A two-helix minibinder against a HEAT repeat protein

The surface our binder covers is a patch of helices and neighbouring loops on a HEAT repeat domain-containing protein from Streptomyces mirabilis. Greasy side chains run across it, with charged residues alongside. The binder has 89 residues and lays two long helices over this patch.

The target: MGRPATFRSITRGRLEVLTRLAELDEWGVPAPESLGGRVCAAVLAELPLLLGCLTDPDPFVRQAAIRPACVGTRPADPAVVRTLADLYESDPSALARADALTALALLDPDPATVRHREATALDDREREVRLAAALSGLDRAEPPYPAALMAVVAADGAAVPGSHPAPGASRADRPRRCGADRRPRT

The starting binder: MRRRQREELKEFEKLLKRRRRLEDELKELIREFLKAVKKAKKEPDEDARRRARELRKKILRIIKEFAKFSKEMKKVYEKIAEDIDEDEE

This is the structural model for those sequences.
């Protein structure tokens, strides 16, 4: 006889199982009759639960649901893409926004939107978002992202003089306009 | 007191050298990763994809190590700054 469980308890247990199952899916869409295909189908059968978790008030629940929401989604469910895009744009948790950015690189079918999002995210105030953007672009071997990744990593030590200098970020390279007009007057 | 400050500076110099070694290792892993990605695009087979995934995991591990190490460097730097403030009276 099972004990009654709170909604939160049941959701957390299911989310833990879905997360472990999602760890088996690395790349590609496995054949439906294979073990990997059956695992993907099991995770996809819980998609309504995962969509609810992506909007949960607890940031741990939202973040934990991102990885499983990516499993075996071919074609990507537009509701998942839309929910992750909202999460990336407005979630107060930098870790959740970073994970959503990574998931959208896999799921969003519009490559121009993906690239624009990643380019914008390289200037994000939060390290984790900048790191996720650099890694996503690196995965496609596109030219600015190897240097961008090194810049994110180098900034970890930037509090100390003489440490590795960060390559210029676009916002950090803006001229200090308060005094810029002085030079033309002399 | 000055002897302690010199030992702290030597510790900090060791940390800077190790930080540079981690940076060099990361650069090499990125180079290898880019080669694996390009090969996987040209000849999509499971071995090329597996190698790219393995290199990506190594890159992530080094990035985590770098972040942890940077926290240690900051602690050492703050201790040095604190000792300087005490000596200024």
């Amino acid at each position: 006889m099972g004990r009654p469980a709170t909604f939160r308890s049941i959701t957390r247990g299911r989310l833990e199982v879905l997360t472990r199952l999602a760890e088996l899916d690395e790349w590609g869409v496995p054949a439906p009759e294979s073990l990997g295909g059956r695992v993907c189908a099991a995770v996809l059968a819980e998609l309504p639960l995962l969509l609810g978790c992506l909007t949960d008030p607890d940031p741990f629940v939202r973040q934990a649901a991102i990885r499983p929401a990516c499993v075996g989604t071919r074609p990507a469910d537009p509701a998942v893409v839309r929910t992750l895009a909202d999460l990336y744009e407005s979630d107060p948790s930098a870790l959740a926004r970073a994970d959503a950015l990574t998931a959208l690189a896999l799921l969003d079918p519009d490559p121009a939107t993906v690239r624009h999002r990643e380019a914008t995210a390289l200037d994000d105030r939060e390290r984790e978002v900048r790191l996720a953007a650099a890694l996503s672009g690196l995965d496609r071997a596109e030219p600015p992202y190897p240097a961008a990744l090194m810049a994110v990593v180098a900034a970890d030590g930037a509090a100390v003089p003489g440490s590795h200098p960060a390559p210029g970020a676009s916002r950090a390279d803006r001229p200090r306009r308060c005094g810029a007009d002085r030079r033309p007057r002399t | 007191m000055r002897r302690r400050q010199r030992e702290e500076l030597k510790e900090f110099e060791k940390l800077l050298k190790r930080r540079r070694r981690l940076e060099d290792e990361l650069k090499e892993l990125i180079r290898e990763f880019l080669k694996a990605v390009k090969k996987a695009k040209k000849e999509p087979d499971e071995d090329a994809r597996r190698r790219a995934r393995e290199l990506r995991k190594k890159i992530l591990r080094i990035i985590k190590e770098f972040a942890k190490f940077s926290k240690e460097m900051k602690k050492v730097y703050e201790k040095i700054a604190e000792d300087i403030d005490e000596d200024e009276e």

Every structure and effect described here is computed, and none has been confirmed by experiment.

At the outset, the binder's first helix rests Leu26, Ile30, Phe33 and Leu34 on target residues that include Leu138, Leu149, Met150 and Val153. Its second helix brings Leu60 to the target's Leu135, Arg56 to Asp139, and Tyr77 to a loop. Substitutions are always in the binder, and each mutant is compared with the template, the best design so far.

Would the Y77W mutant bind the target more weakly than the template, or more strongly?

Prediction: Stronger, most likely. Tyr77, on the second helix, lies against the target's Val160 and Pro161. Tryptophan keeps Pro161 and reaches Pro175, while the binder's Met73 takes over Val160. A broad indole ring suits proline's nonpolar face, which may outweigh what is lost as the binder moves: Arg19's hydrogen bond to the target's Ala154 and Lys57's salt bridge to its Glu26. This mutant becomes the template.

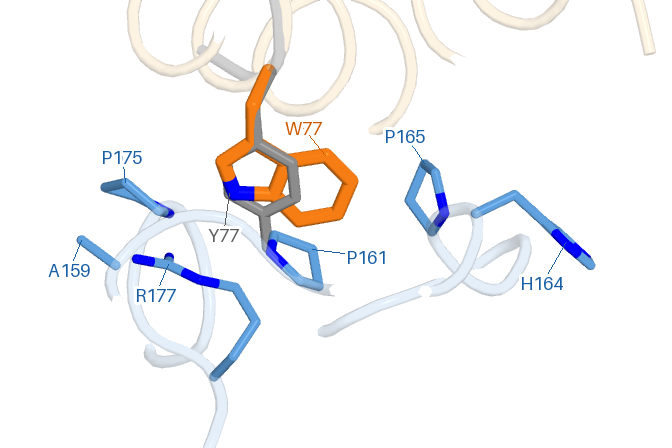
Y77W near the target's Pro161 and Pro175, with the old side chain gray, the new one orange and target residues blue. Here and below, any dashes link polar atoms that lie close in one sampled model; the text goes by what most predictions agree on, which may be fewer bonds.

Do K27R, I59V and E89K together make a gain-of-affinity mutant?

Prediction: No, affinity falls sharply, and the binder finds no reliable placement. In the template, Lys27 leans on the target's Met150, Ile59 grazes Leu149, and Glu89 sits at the tail without a lasting partner. The changes at the interface are conservative, and the contacts do not explain so large a loss. We keep the template.

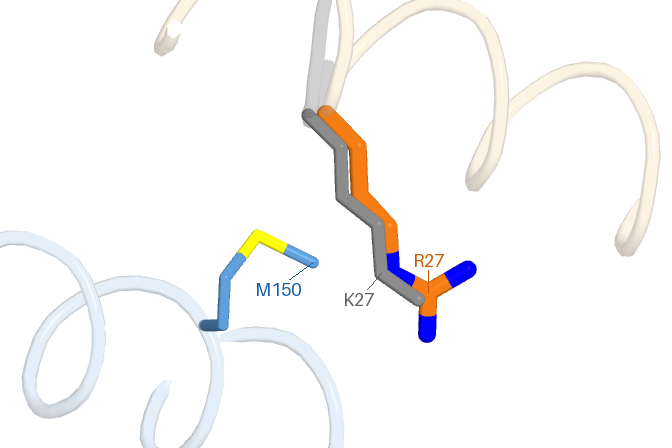
K27R beside the target's Met150.

Does the combination of R20H, L34Q and F66I weaken or strengthen binding?

Prediction: It strengthens it. Position 20 makes no lasting contact as either residue. Gln34 keeps leucine's contacts with the target's Leu138 and Pro146 but lets go of Ala141; Ile66 keeps phenylalanine's contact with Val153 but leaves Asp156. The binder resettles, and its Ile30 now reaches Leu138. Perhaps a smaller side chain at 66 lets the helices seat better, though no single substitution can take the credit. All three pass into the template.

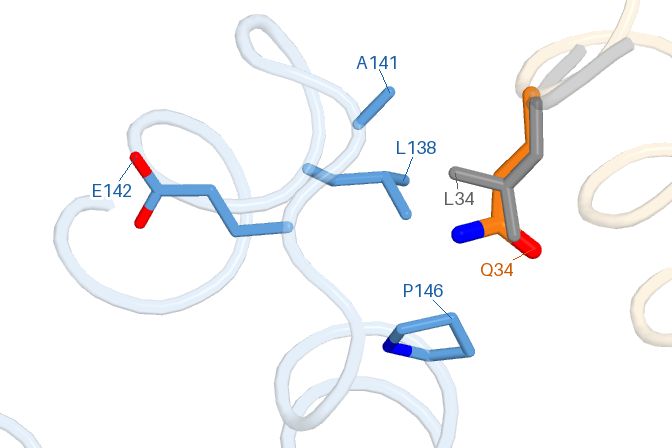
L34Q among the target's Leu138, Ala141 and Pro146.

Does R50E make the binder–target association less stable?

Prediction: No, stability is about the same. Neither arginine nor glutamate at this second-helix position keeps hold of any target residue. The binder shifts, but reversing a charge away from the interface seems to matter little. The template stays.

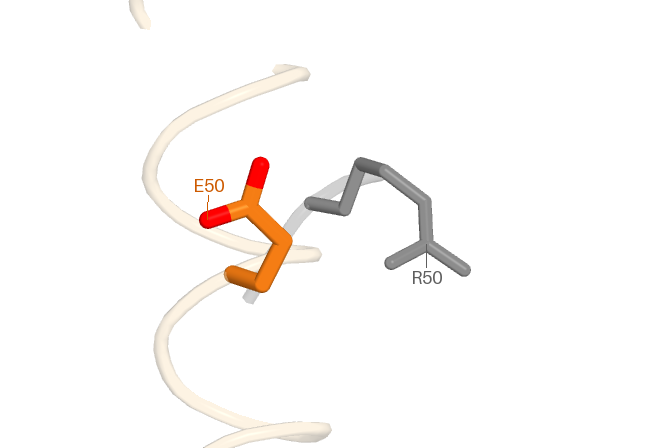
R50E, with no target residue close enough to draw.

What do K27R, Q34N and K41A together do to target engagement?

Prediction: Probably weaker engagement. Arg27 still meets the target's Met150. Asn34, one carbon shorter than glutamine, trades Leu138 and Pro146 for Ala141, and Ala41 cannot supply lysine's hydrogen bond to the Arg140 backbone. The binder's Ile30 and Val37 lose contacts too, although its Arg56 gains a backbone hydrogen bond to Leu135. Lost reach along the first helix is a plausible cause, and we set the mutant aside.

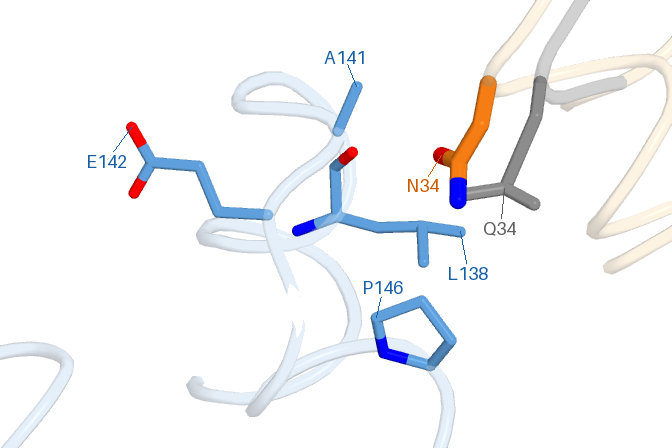
Q34N with the target's Leu138, Ala141 and Pro146.

Does a mutant with K27W, K41Q and M73K hold the target more tightly?

Prediction: Seemingly not; its grip loosens drastically, leaving no dependable arrangement. It puts a bulky ring where Lys27 meets the target's Met150, replaces the lysine bonded to the Arg140 backbone, and puts a charge where Met73 covers the greasy Val160. Any of these could be responsible, and none is kept.

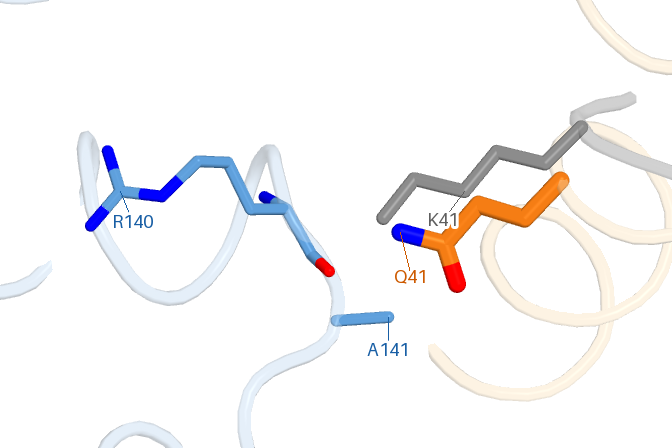
K41Q next to the target's Arg140 and Ala141.

Would the K38T mutant bind more weakly than the template, or more strongly?

Prediction: Weaker, most likely. Lys38, on the first helix, rests against the target's Ala141, which threonine only brushes. As the binder moves, its Phe12 loses Val160 and its Gln34 loses Pro146. Lysine's long carbon stem can serve as a nonpolar surface, and threonine, short and less comfortable in a helix, is probably a poor stand-in. Lys38 stays.

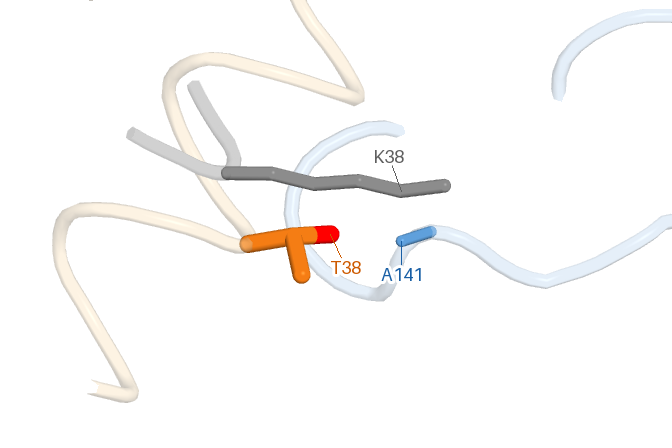
K38T beside the target's Ala141.

Is R19F a gain-of-affinity substitution?

Prediction: No, affinity is essentially unchanged. Arg19, on the first helix, only skims the target's Gly157 and Ser163. Phenylalanine settles against Gly157, whose lack of a side chain leaves room for a ring, and the binder's Arg56 picks up Leu135. More contact need not mean a better design, and the template keeps its arginine.

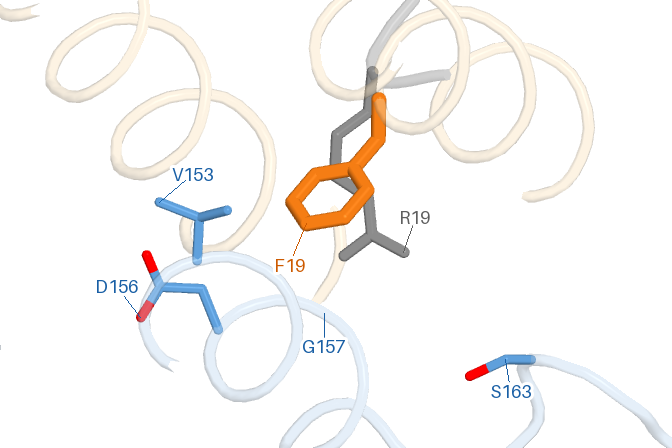
R19F near the target's Gly157 and Ser163.

Do E23G, K74L and D85E together weaken or strengthen binding?

Prediction: They weaken it greatly, and the complex cannot be modelled with any assurance. Glu23 and Lys74 only graze the target's Met150 and Val160 respectively, and Asp85 has no lasting partner, so lost contacts explain little. Glycine in the middle of the first helix may destabilize it, but that is an inference. The template is retained.

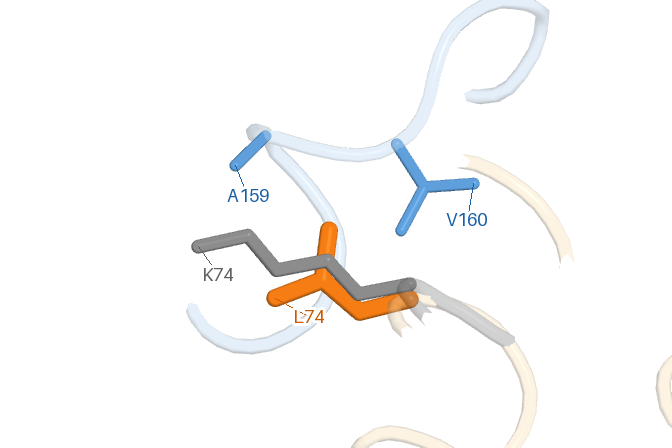
K74L near the target's Ala159 and Val160.

Do F33L, I66E and S70V make the association less stable?

Prediction: Yes, far less stable, with no trustworthy placement. In the template, Phe33 spans the target's Leu138 and Asp139, Ile66 touches Val153, and Ser70 sits against Asp156. The mutant shrinks the first contact, puts a negative charge at the greasy second, and adds a branched side chain at the third. Each is a reasonable suspect, and we discard all three.

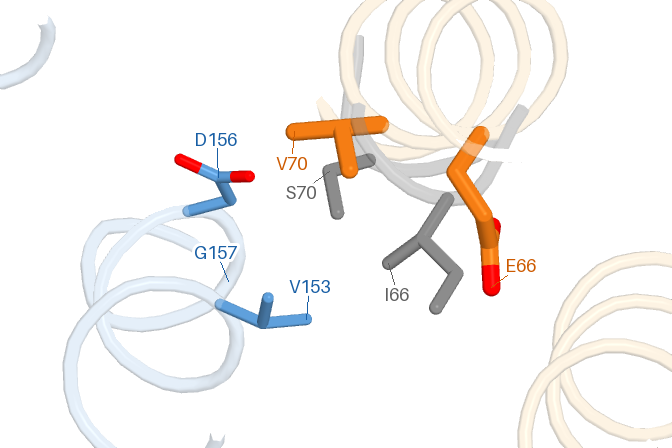
S70V and I66E facing the target's Val153, Asp156 and Gly157.

What follows for target engagement from E23F, L60F and I66L?

Prediction: Probably much weaker engagement. Phe23 spreads over the target's Met150, Val153 and Ala154, where glutamate hardly reached. Phe60 still meets Leu135, and Leu66 still meets Val153. Yet the binder shifts: its Val37 moves from Ala141 to Asp139, and its Lys41 and Arg56 lose close packing against Arg140 and Asp139 respectively, though Lys41 gains a backbone hydrogen bond to Asp139. The added bulk may push the helices out of their fit. The template stands.

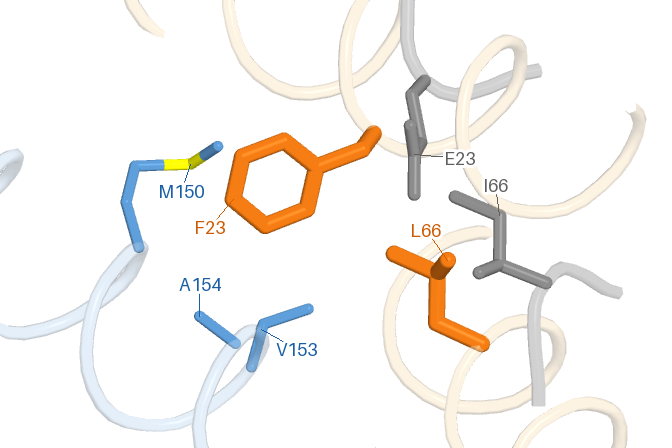
E23F and I66L with the target's Met150, Val153 and Ala154.

Does the W77V mutant hold on to the target more tightly?

Prediction: Seemingly not; its grip loosens. Both tryptophan and valine touch the target's Pro161, but valine offers much less surface, and the binder moves. Since tyrosine also trails tryptophan here, a large ring appears to suit this loop best. Trp77 remains.

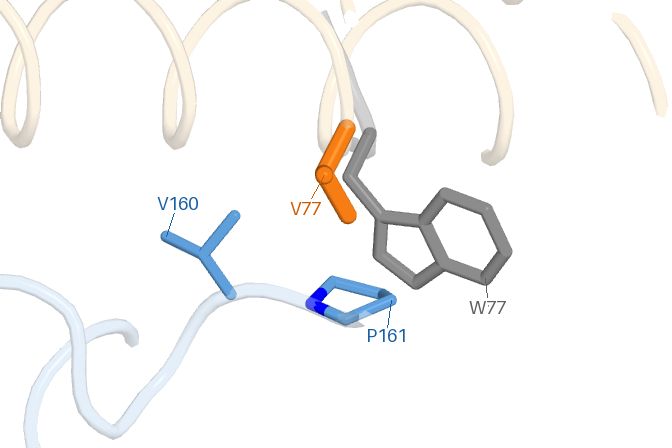
W77V by the target's Val160 and Pro161.

Would a mutant with R49W, D87S and E88R bind more weakly than the template, or more strongly?

Prediction: Probably neither; roughly equal. All three positions lie on the second helix and have no lasting target contact before or after. The binder shifts and its His20 gains a hydrogen bond to the target's Gly162 backbone, with no evident benefit. We leave the template alone.

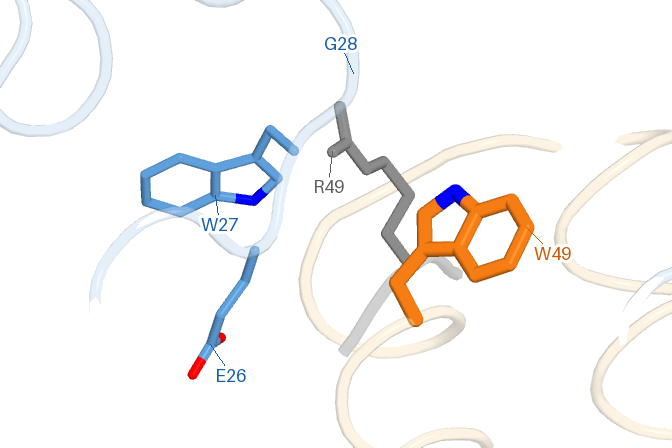
R49W with the target's Glu26, Trp27 and Gly28.

Do R56N, S70Q and M73L add up to a gain of affinity?

Prediction: No, affinity drops steeply, and the binder's position becomes uncertain. Asparagine cannot reproduce Arg56's salt bridge to the target's Asp139. Glutamine needs more room than Ser70 beside Asp156, and leucine is more branched than the Met73 that covers Val160. Their effects cannot be separated, and none goes forward.

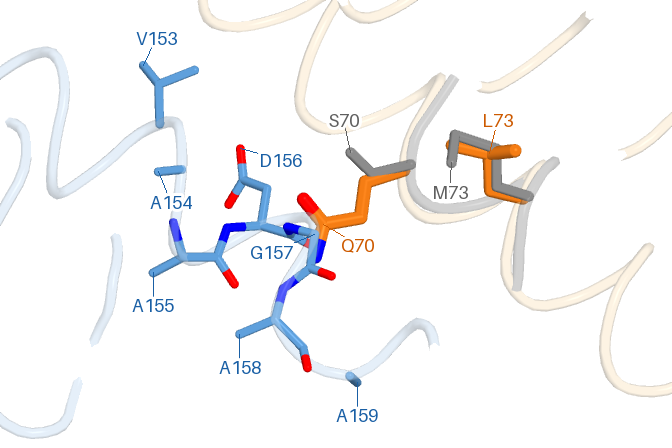
S70Q and M73L along the target's stretch from Val153 to Ala159.

Do L26D, K41L and S70N weaken or strengthen binding?

Prediction: They weaken it severely, with no credible docked structure. Aspartate puts a charge where Leu26 covers the target's nonpolar Met150 and Val153, and leucine cannot make Lys41's hydrogen bond to the Arg140 backbone. Asn70 again enlarges the serine next to Asp156. Every replacement at 41 or 70 has accompanied a loss, though always alongside other changes. The template is unchanged.

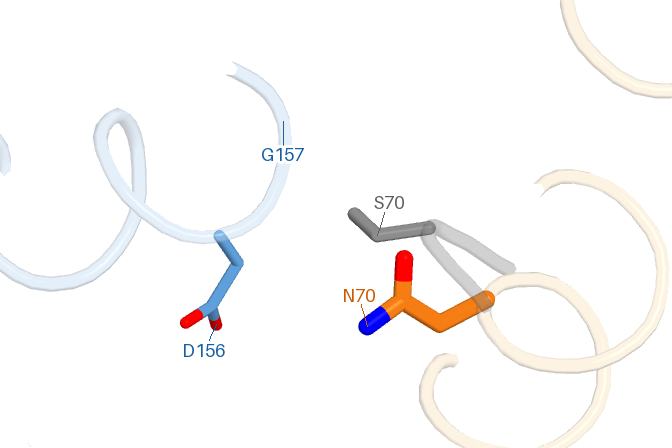
S70N beside the target's Asp156 and Gly157.

Do L16N, I30V and K57R make the association less stable?

Prediction: No, it becomes more stable. Leu16 has no lasting partner, whereas Asn16 hydrogen-bonds to the backbone of the target's His164. Val30 keeps Pro146 but gives up isoleucine's contacts with Leu138, Leu149 and Met150, and position 57 stays out of contact. The binder resettles with its Arg19 against Gly157. The new bond to the loop is an appealing explanation, but it is not isolated. This mutant becomes the template.

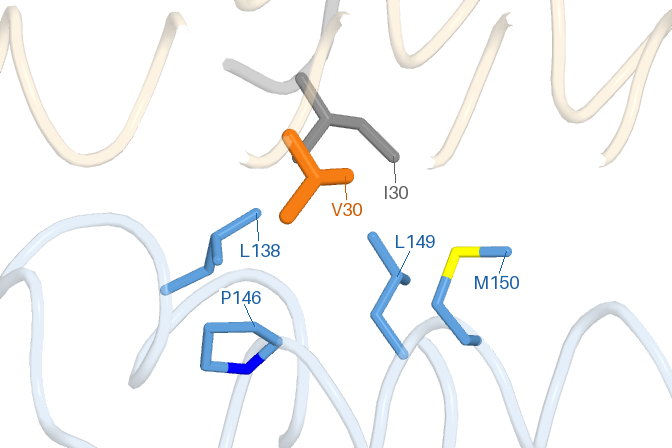
I30V among the target's Leu138, Pro146, Leu149 and Met150.

What is the consequence of R51W for target engagement?

Prediction: Probably no change. Position 51, on the second helix, has no lasting target contact as either arginine or tryptophan. Even a large ring seems to add nothing without a surface to meet, so Arg51 stays.

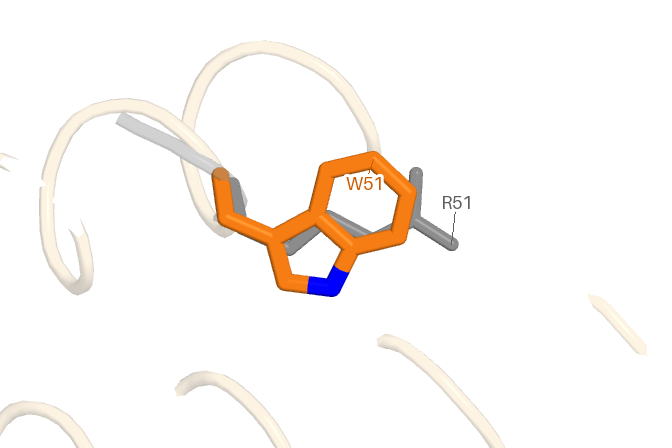
R51W, with no target residue within drawing range.

The best design overall carries L16N, R20H, I30V, L34Q, K57R, F66I and Y77W. It is predicted to bind far better than the starting design, with a confidently modelled interface.

Its sequence: MRRRQREELKEFEKLNKRRHRLEDELKELVREFQKAVKKAKKEPDEDARRRARELRRKILRIIKEIAKFSKEMKKVWEKIAEDIDEDEE

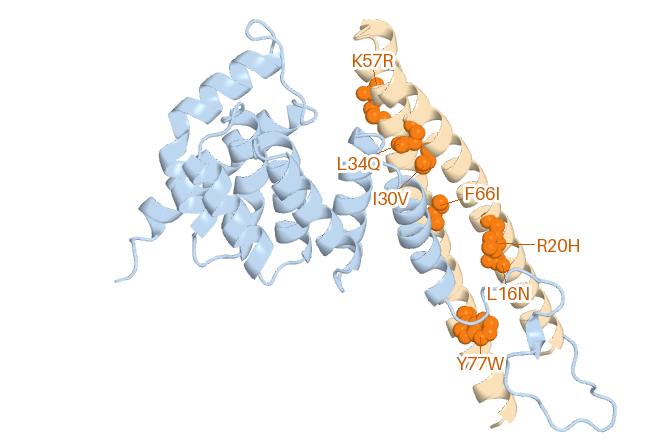
The final complex, with the target pale blue, the binder pale orange and side chains that differ from the start as orange spheres.

So what does this target want from a binder? Over its greasy centre, the predictions favor nonpolar side chains of moderate size: the binder's Leu26, Val30, Leu60, Ile63 and Ile66, which between them cover the target's Leu131, Leu135, Pro146, Leu149, Met150 and Val153.

Along the target's Leu138 to Ala141, they favor reach. The binder's Phe33, Gln34, Val37 and Lys38 lie against this stretch, Lys41 bonds to the Arg140 backbone, and Arg56 pairs with Asp139. At the target's loop from Val160 to His164, they favor a large ring at binder position 77, with Phe12 and Met73 against Val160 and Asn16 bonding to the backbone. Single substitutions support Trp77 and Lys38 directly; the other preferences rest on combined changes or modelled contacts.

The predictions argue against shortening the side chains at 38 and 77 and, more tentatively, at 34 and 41. They also caution against charges at 26, 66 or 73, anything larger than serine at 70, glycine within a helix, and added bulk at 23 and 60 together. Changes at positions that do not touch the target, such as 50 and 51, are expected to offer little.